Target, cold shock-like protein CspD: MATGIVKWFNNAKGYGFVTPDDGDQDVFVHFSAIEMDGYRTLKEGQRVEFEVEQGPKGLHAQNLHAATPAM

Starting binder, a 121-residue nanobody: QVQLVESGGGLVQPGGSLRLSCAASGFTVSEYFMTWVRQAPGKGPEWIATILPEGNTLYADSTKGRFTISRDNAKNTLYLQMTSLKPEDTALYYCARDDEYSFLSGDYDYRGPGTQVTVSS

Structure prediction before any mutation:
Amino acid sequence: MATGIVKWFNNAKGYGFVTPDDGDQDVFVHFSAIEMDGYRTLKEGQRVEFEVEQGPKGLHAQNLHAATPAM
Amino acid sequence: QVQLVESGGGLVQPGGSLRLSCAASGFTVSEYFMTWVRQAPGKGPEWIATILPEGNTLYADSTKGRFTISRDNAKNTLYLQMTSLKPEDTALYYCARDDEYSFLSGDYDYRGPGTQVTVSS
Repeated sequence: MATGIVKWFNNAKGYGFVTPDDGDQDVFVHFSAIEMDGYRTLKEGQRVEFEVEQGPKGLHAQNLHAATPAM
Repeated sequence: QVQLVESGGGLVQPGGSLRLSCAASGFTVSEYFMTWVRQAPGKGPEWIATILPEGNTLYADSTKGRFTISRDNAKNTLYLQMTSLKPEDTALYYCARDDEYSFLSGDYDYRGPGTQVTVSS
């Protein structure tokens, strides 16, 4: 499980990138990886939780959902 | 009609540099995920790099820092600049047209016939 910030997400095309808190490599996000219980879209700067999976063409996010603020 | 034609391969010494080109016709390269793939004898295809329509680039760990993907939209051409070449970089290099779905699955819409790169003393 990783946490990070949405770098950008194109809601019309359904993909974008997140920057993990604990890494310097951006991770590709396809809309199909977004959990259905809150958000089908993402906003730049939004905090998210996700799993990083090594795909055939680099790292992708899986099981991505909005991160609850600590307080 | 979609076509991709690679060029620029050849024999090069270890430590050398080479620039591959991929001339595209039948579509606009800046509208697709464009990808370089290589395949060494007896091995499966290996993803090298992708450039997105938005201009973002992604690189495989094996070649990160040594290879650079770019494109020239006026010429409708994709490039791979290779530096610090090693014998293990020897392979058939080809470009492929991709989209966000085939990018995730590892498939490709179209690919070229490839250009051979051989790194040997």

The site lay mainly on the target's strands, which presented the aromatic residues Trp8, Tyr15, Phe17, Phe28, His30 and His60, with Lys13, Pro56, Lys57 and Gly58 in nearby loops. Numbering runs sequentially along each chain, with no antibody scheme, and every substitution was in the binder. All structures and outcomes here were computed, and none was tested experimentally. Each round began from the best design so far, the incumbent.

In round 1, Leu58Met with Ser102Tyr improved predicted binding, and the variant became the incumbent. In CDR2, Met58 lay against target Phe17 as the leucine had. In CDR3, Tyr102 kept the serine's backbone hydrogen bond to target Lys57. These unchanged contacts did not explain the gain.

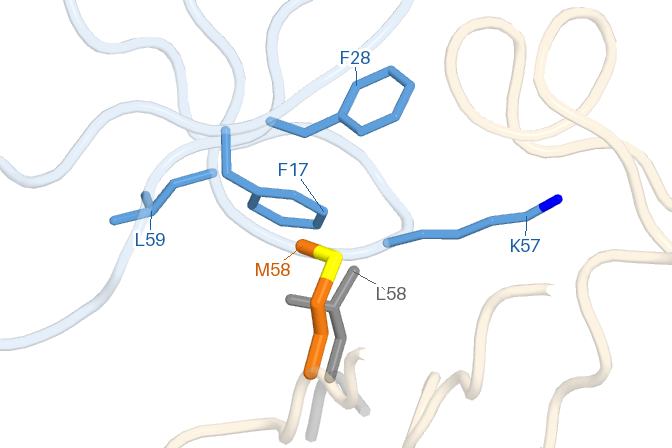
Leu58Met beside target Phe17, Phe28, Lys57 and Leu59, with the old side chain gray, the new one orange and target residues blue. Throughout, dashed lines are the polar contacts of just the one model drawn; the text counts only contacts that most of the models share.

Round 2 tried Phe33Arg and Tyr102Phe, after which modelled binding deteriorated sharply. Phe33 in CDR1 had rested on target Tyr15 and Phe28, and Tyr102 had bonded through its backbone to target Lys57. The variant could not be placed reliably. Putting a charge against two aromatic rings seemed the likelier cause, though it was not tested alone.

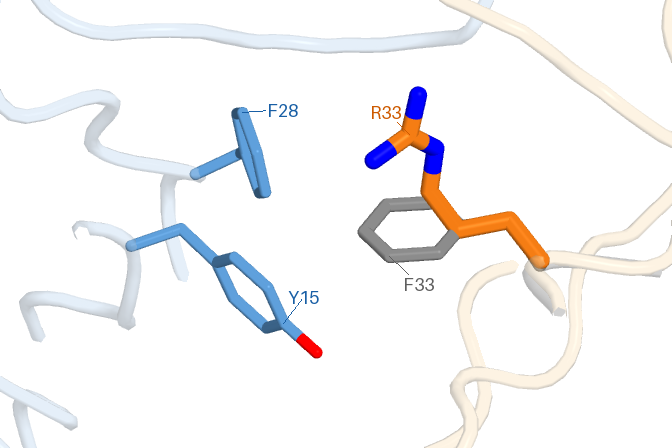
Phe33Arg laid onto the earlier design's pose, with target Tyr15 and Phe28.

Under Leu52Ile and Leu104Tyr in round 3, predicted binding was roughly preserved, and the incumbent stayed. Ile52 in CDR2 kept target Trp8 and Phe17 but lost Tyr15. Tyr104 in CDR3 still met target His30, and exchanged packing against Phe28 and His60 for hydrogen bonds to Ser32 and Gln62. Elsewhere, binder Lys64 gained a salt bridge to target Asp24, and binder Glu100 left target His30. The new polar contacts may have offset the lost packing.

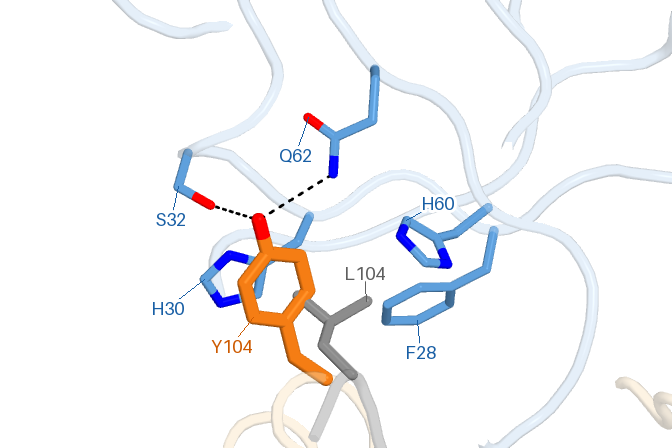
Leu104Tyr among target Phe28, His30, Ser32, His60 and Gln62.

In round 4, Glu31Asp and Ser105Thr left the nanobody about as good a binder in the prediction, and neither was kept. Position 31 in CDR1 had no lasting target contact with either acid, and position 105 in CDR3 only grazed target Pro56 before and after. Both were conservative changes at the margin of the site.

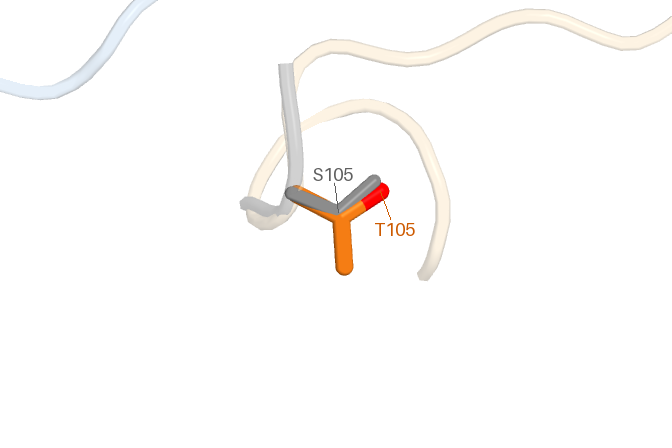
Ser105Thr, with no target residue near enough to draw.

With Phe103Leu and Ser105Thr in round 5, the modelled interface was likely better than the incumbent's, and both were carried forward. Leu103 in CDR3 sat against target Phe28 and Lys57, as the phenylalanine had, and Thr105 still only brushed target Pro56. Binder Met58 gained contact with target Gly58. Since Ser105Thr had been part of a neutral pair, a better fit of the smaller leucine was a plausible but unproven explanation.

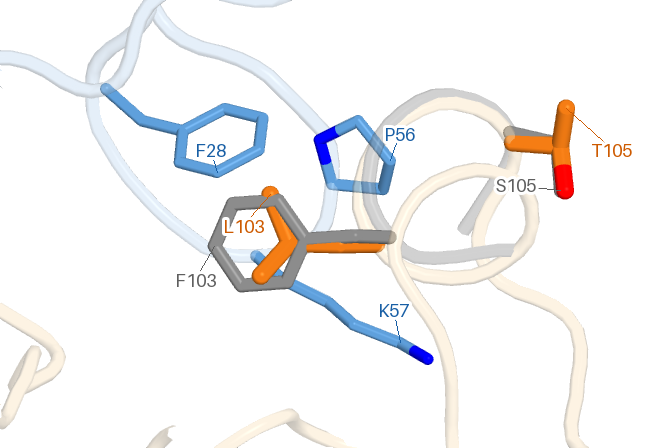
Phe103Leu and Ser105Thr with target Phe28, Pro56 and Lys57.

In round 6, Thr57Leu with Glu100Pro improved computed binding and gave a new incumbent. Binder position 57 in CDR2 made no persistent contact either way. Pro100 in CDR3 kept the glutamate's contact with target Tyr15 but not His30. Binder Asn56 also lost a hydrogen bond to target Trp8, and Met58 left target Phe28 and Gly58. These losses could not explain a gain, although proline may have stiffened the loop in a useful shape.

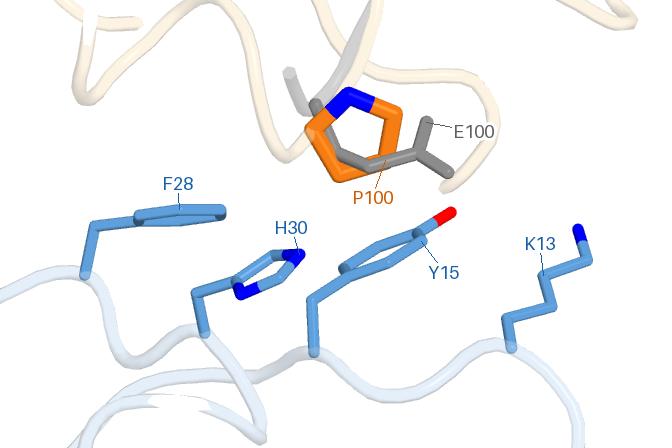
Glu100Pro near target Lys13, Tyr15, Phe28 and His30.

After Phe33Val and Leu103Glu in round 7, predicted binding deteriorated greatly, and no dependable arrangement of the complex emerged. Both old residues had touched target Phe28, with Phe33 also covering target Tyr15 and Leu103 meeting target Lys57. Valine may have been too short to replace the ring, and glutamate would be costly to bury, even near a lysine.

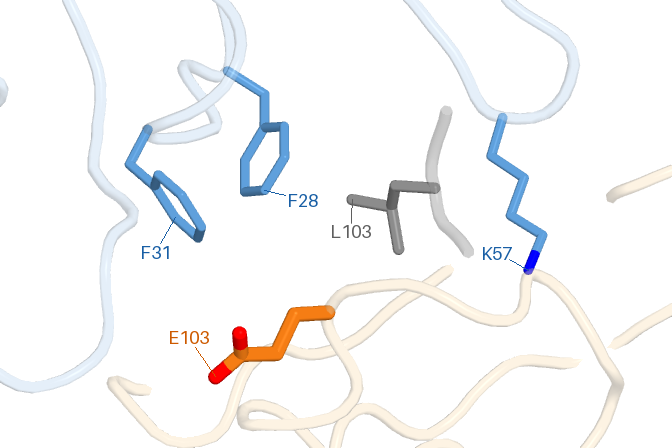
Leu103Glu laid onto the earlier design's pose, with target Phe28, Phe31 and Lys57.

Under Glu54Asp and Asp107Met in round 8, modelled binding was severely impaired, and the binder's placement became uncertain. Glu54 in CDR2 had packed against target Trp8 and Tyr15, hydrogen bonded to that tyrosine and formed a salt bridge with target Lys13. Asp107 in CDR3 had made a backbone hydrogen bond to target Lys57. The shorter acid may have fallen out of reach of its partners, or methionine may have disturbed CDR3.

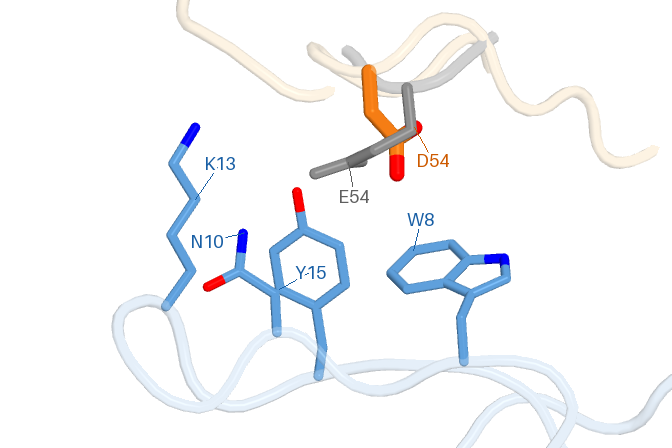
Glu54Asp with target Trp8, Asn10, Lys13 and Tyr15.

In round 9, Asn56Val and Tyr101Leu left the nanobody a stronger predicted binder, and both were adopted. Val56 in CDR2 kept target Phe17 and gave up Trp8, while Leu101 in CDR3 took over the tyrosine's contact with target His30. A nonpolar side chain may have suited the phenylalanine ring better than an amide, but the two effects were not separated.

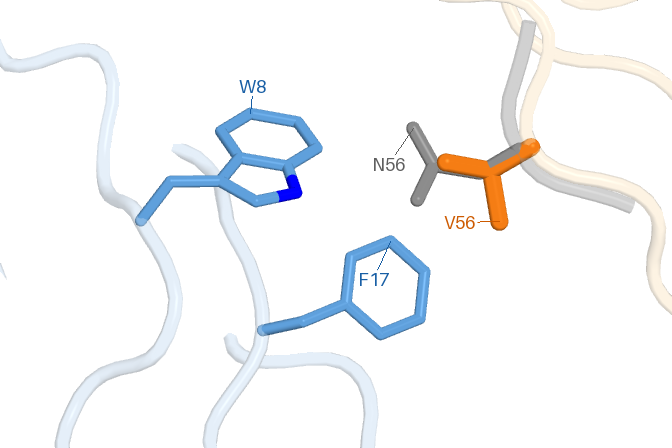
Asn56Val beside target Trp8 and Phe17.

With Leu52Ile and Leu103Phe in round 10, the computed interface was likely worse than the incumbent's. Ile52 held target Phe17 but traded Tyr15 for Trp8. Phe103 still met target Phe28 and Lys57, yet binder Leu104 lost its packing on the former and binder Asp98 on the latter. The larger ring may have crowded these neighbours away.

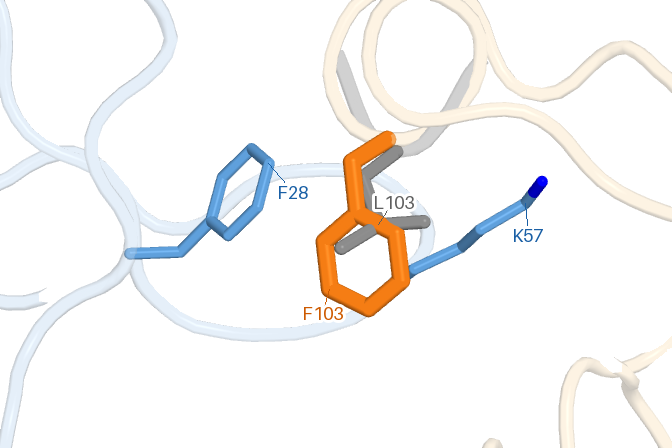
Leu103Phe with target Phe28 and Lys57.

In round 11, Thr105Tyr with Tyr108Phe greatly weakened predicted binding. Within CDR3, position 105 still only skimmed target Pro56, and position 108 still lay against target Lys57. The contacts did not show whether the added bulk or the missing hydroxyl was responsible.

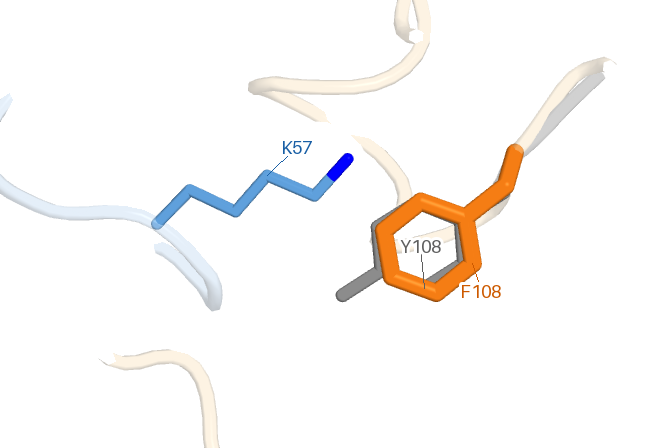
Tyr108Phe beside target Lys57.

After Phe33Lys and Pro100Phe in round 12, expected binding deteriorated steeply, with no trustworthy placement of the binder. Both old residues had rested on target Tyr15, and Phe33 on target Phe28 too. Arginine, valine and lysine at binder position 33 had now all accompanied large losses, suggesting a need for the ring, though each came with a second substitution.

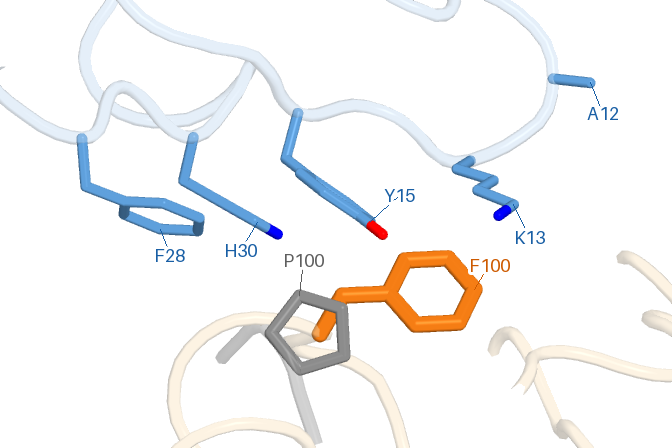
Pro100Phe near target Ala12, Lys13, Tyr15, Phe28 and His30.

Under Asp98Asn and Asp107Met in round 13, predicted binding was heavily impaired, and the complex could not be modelled with confidence. Both CDR3 aspartates had engaged target Lys57, Asp98 by packing and a salt bridge, and Asp107 by a backbone hydrogen bond. Removing two negative charges around that lysine was a likely cause.

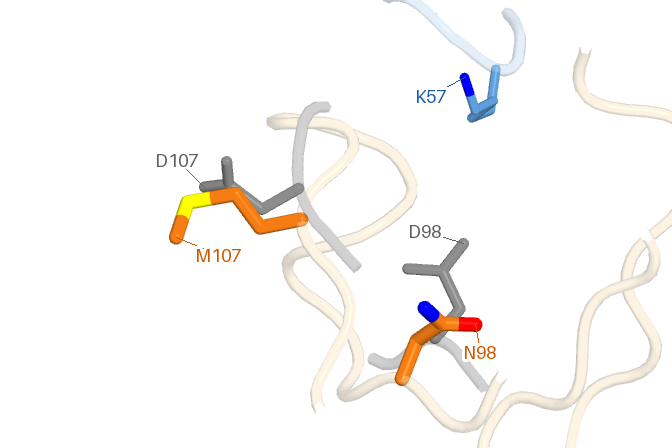
Asp98Asn and Asp107Met with target Lys57.

In round 14, Pro100Trp and Tyr108Gln left the nanobody a much weaker binder in the model. Trp100 met target His30 instead of Tyr15, and binder Leu101 and Leu104 both lost that histidine, perhaps displaced by the bulky indole. Gln108 scarcely reached target Lys57, against which the tyrosine had packed. A new contact between binder Val56 and target Trp8 did not compensate.

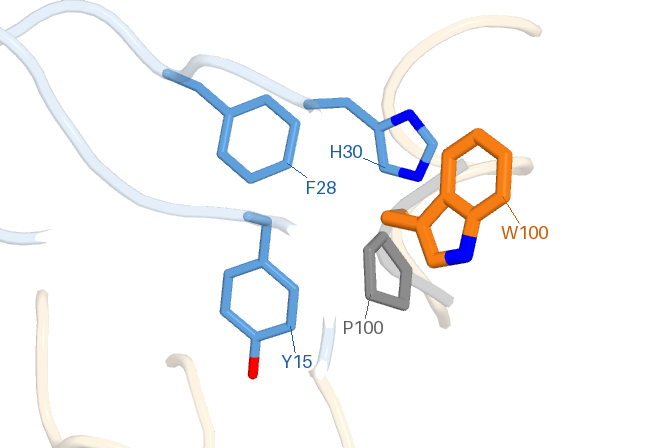
Pro100Trp among target Tyr15, Phe28 and His30.

With Pro100Glu and Tyr102Thr in round 15, the predicted interface was likely poorer than the incumbent's. Glu100 kept target Tyr15 and regained His30, and Thr102 retained the backbone bond to target Lys57. The contacts did not account for the decline, but it fitted the idea that proline helped to shape the loop.

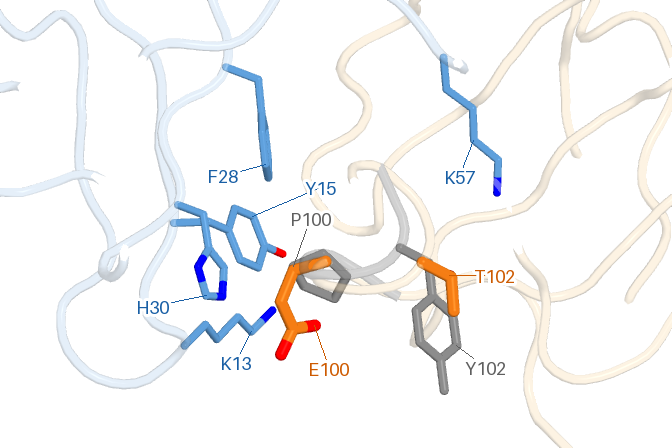
Pro100Glu and Tyr102Thr with target Lys13, Tyr15, Phe28, His30 and Lys57.

In round 16, Pro100Ser with Leu104Thr weakened computed binding by a wide margin. Ser100 still touched target Tyr15, but where Leu104 had spanned target Phe28, His30 and His60, threonine reached only His60. The smaller, more polar side chain probably left aromatic surface uncovered, and losing the proline may have added to the cost.

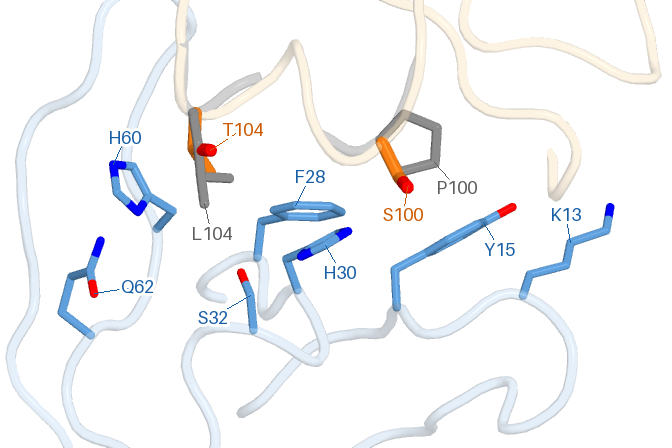
Leu104Thr and Pro100Ser with target residues including Tyr15, Phe28, His30 and His60.

After Leu103Ile and Leu104Phe in round 17, modelled binding deteriorated. Ile103 kept target Phe28 and Lys57 and added His60, and binder Val56 picked up target Trp8. Phe104 held target His30 and His60 but lost Phe28. Both positions stayed hydrophobic, so shape was probably what mattered.

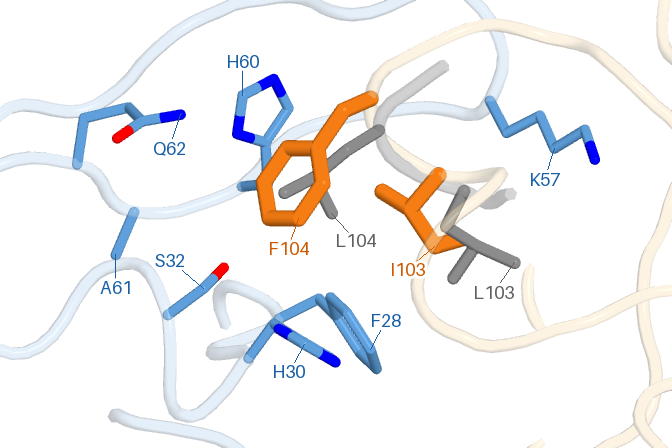
Leu104Phe and Leu103Ile with target residues including Phe28, His30, Lys57 and His60.

Under Val56Asn and Leu103Phe in round 18, predicted binding was strongly impaired. Asn56 kept target Phe17 and, along with binder Leu52, regained target Trp8. Phe103 had the same partners as the leucine, but binder Leu101 lost target His30, and binder Leu104 lost target Phe28 as in round 10. The repeat supported crowding by the ring at position 103, although the return of the amide may also have contributed.

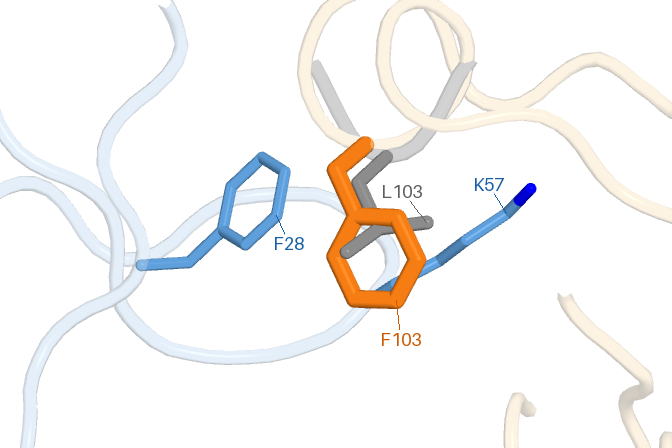
Leu103Phe next to target Phe28 and Lys57.

The best design overall was the incumbent from round 9, carrying Asn56Val, Thr57Leu, Leu58Met, Glu100Pro, Tyr101Leu, Ser102Tyr, Phe103Leu and Ser105Thr. It was predicted to bind far better than the starting nanobody, with moderate confidence in the modelled interface.

Final binder: QVQLVESGGGLVQPGGSLRLSCAASGFTVSEYFMTWVRQAPGKGPEWIATILPEGVLMYADSTKGRFTISRDNAKNTLYLQMTSLKPEDTALYYCARDDPLYLLTGDYDYRGPGTQVTVSS

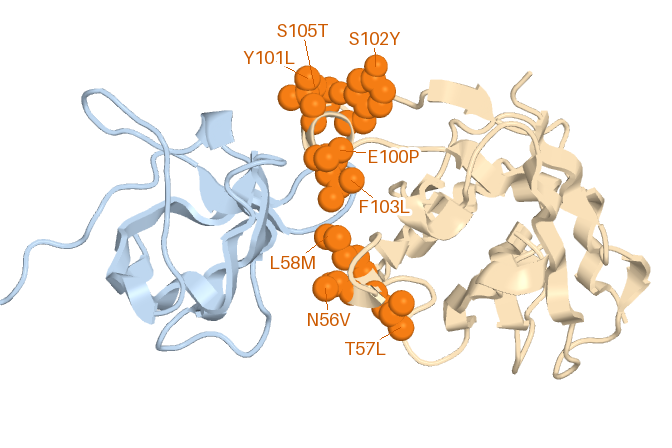
The final complex, with the target pale blue, the binder pale orange and the side chains that differ from the start as orange spheres.

The predictions favored a binder that covered the target's aromatic face with well-fitting nonpolar side chains, though paired substitutions made each position's role an inference. Binder Phe33 lay on target Tyr15 and Phe28, Leu52 on target Tyr15 and Phe17, and Val56 on target Phe17, while Glu54 met target Trp8 and hydrogen bonded to Tyr15. In CDR3, the preferred residues were Pro100 against target Tyr15 and leucines at 101, 103 and 104 across target Phe28, His30 and His60.

The predictions also favored enclosing target Lys57, with an acid at binder position 98, packing from framework Trp47 and from Tyr108, and backbone hydrogen bonds at Tyr102 and Asp107. They argued against charged or small residues at binder position 33, large rings at 100 or 103, a small polar residue at 104, shortening Glu54, and replacing the aspartates or Tyr108 around the target lysine.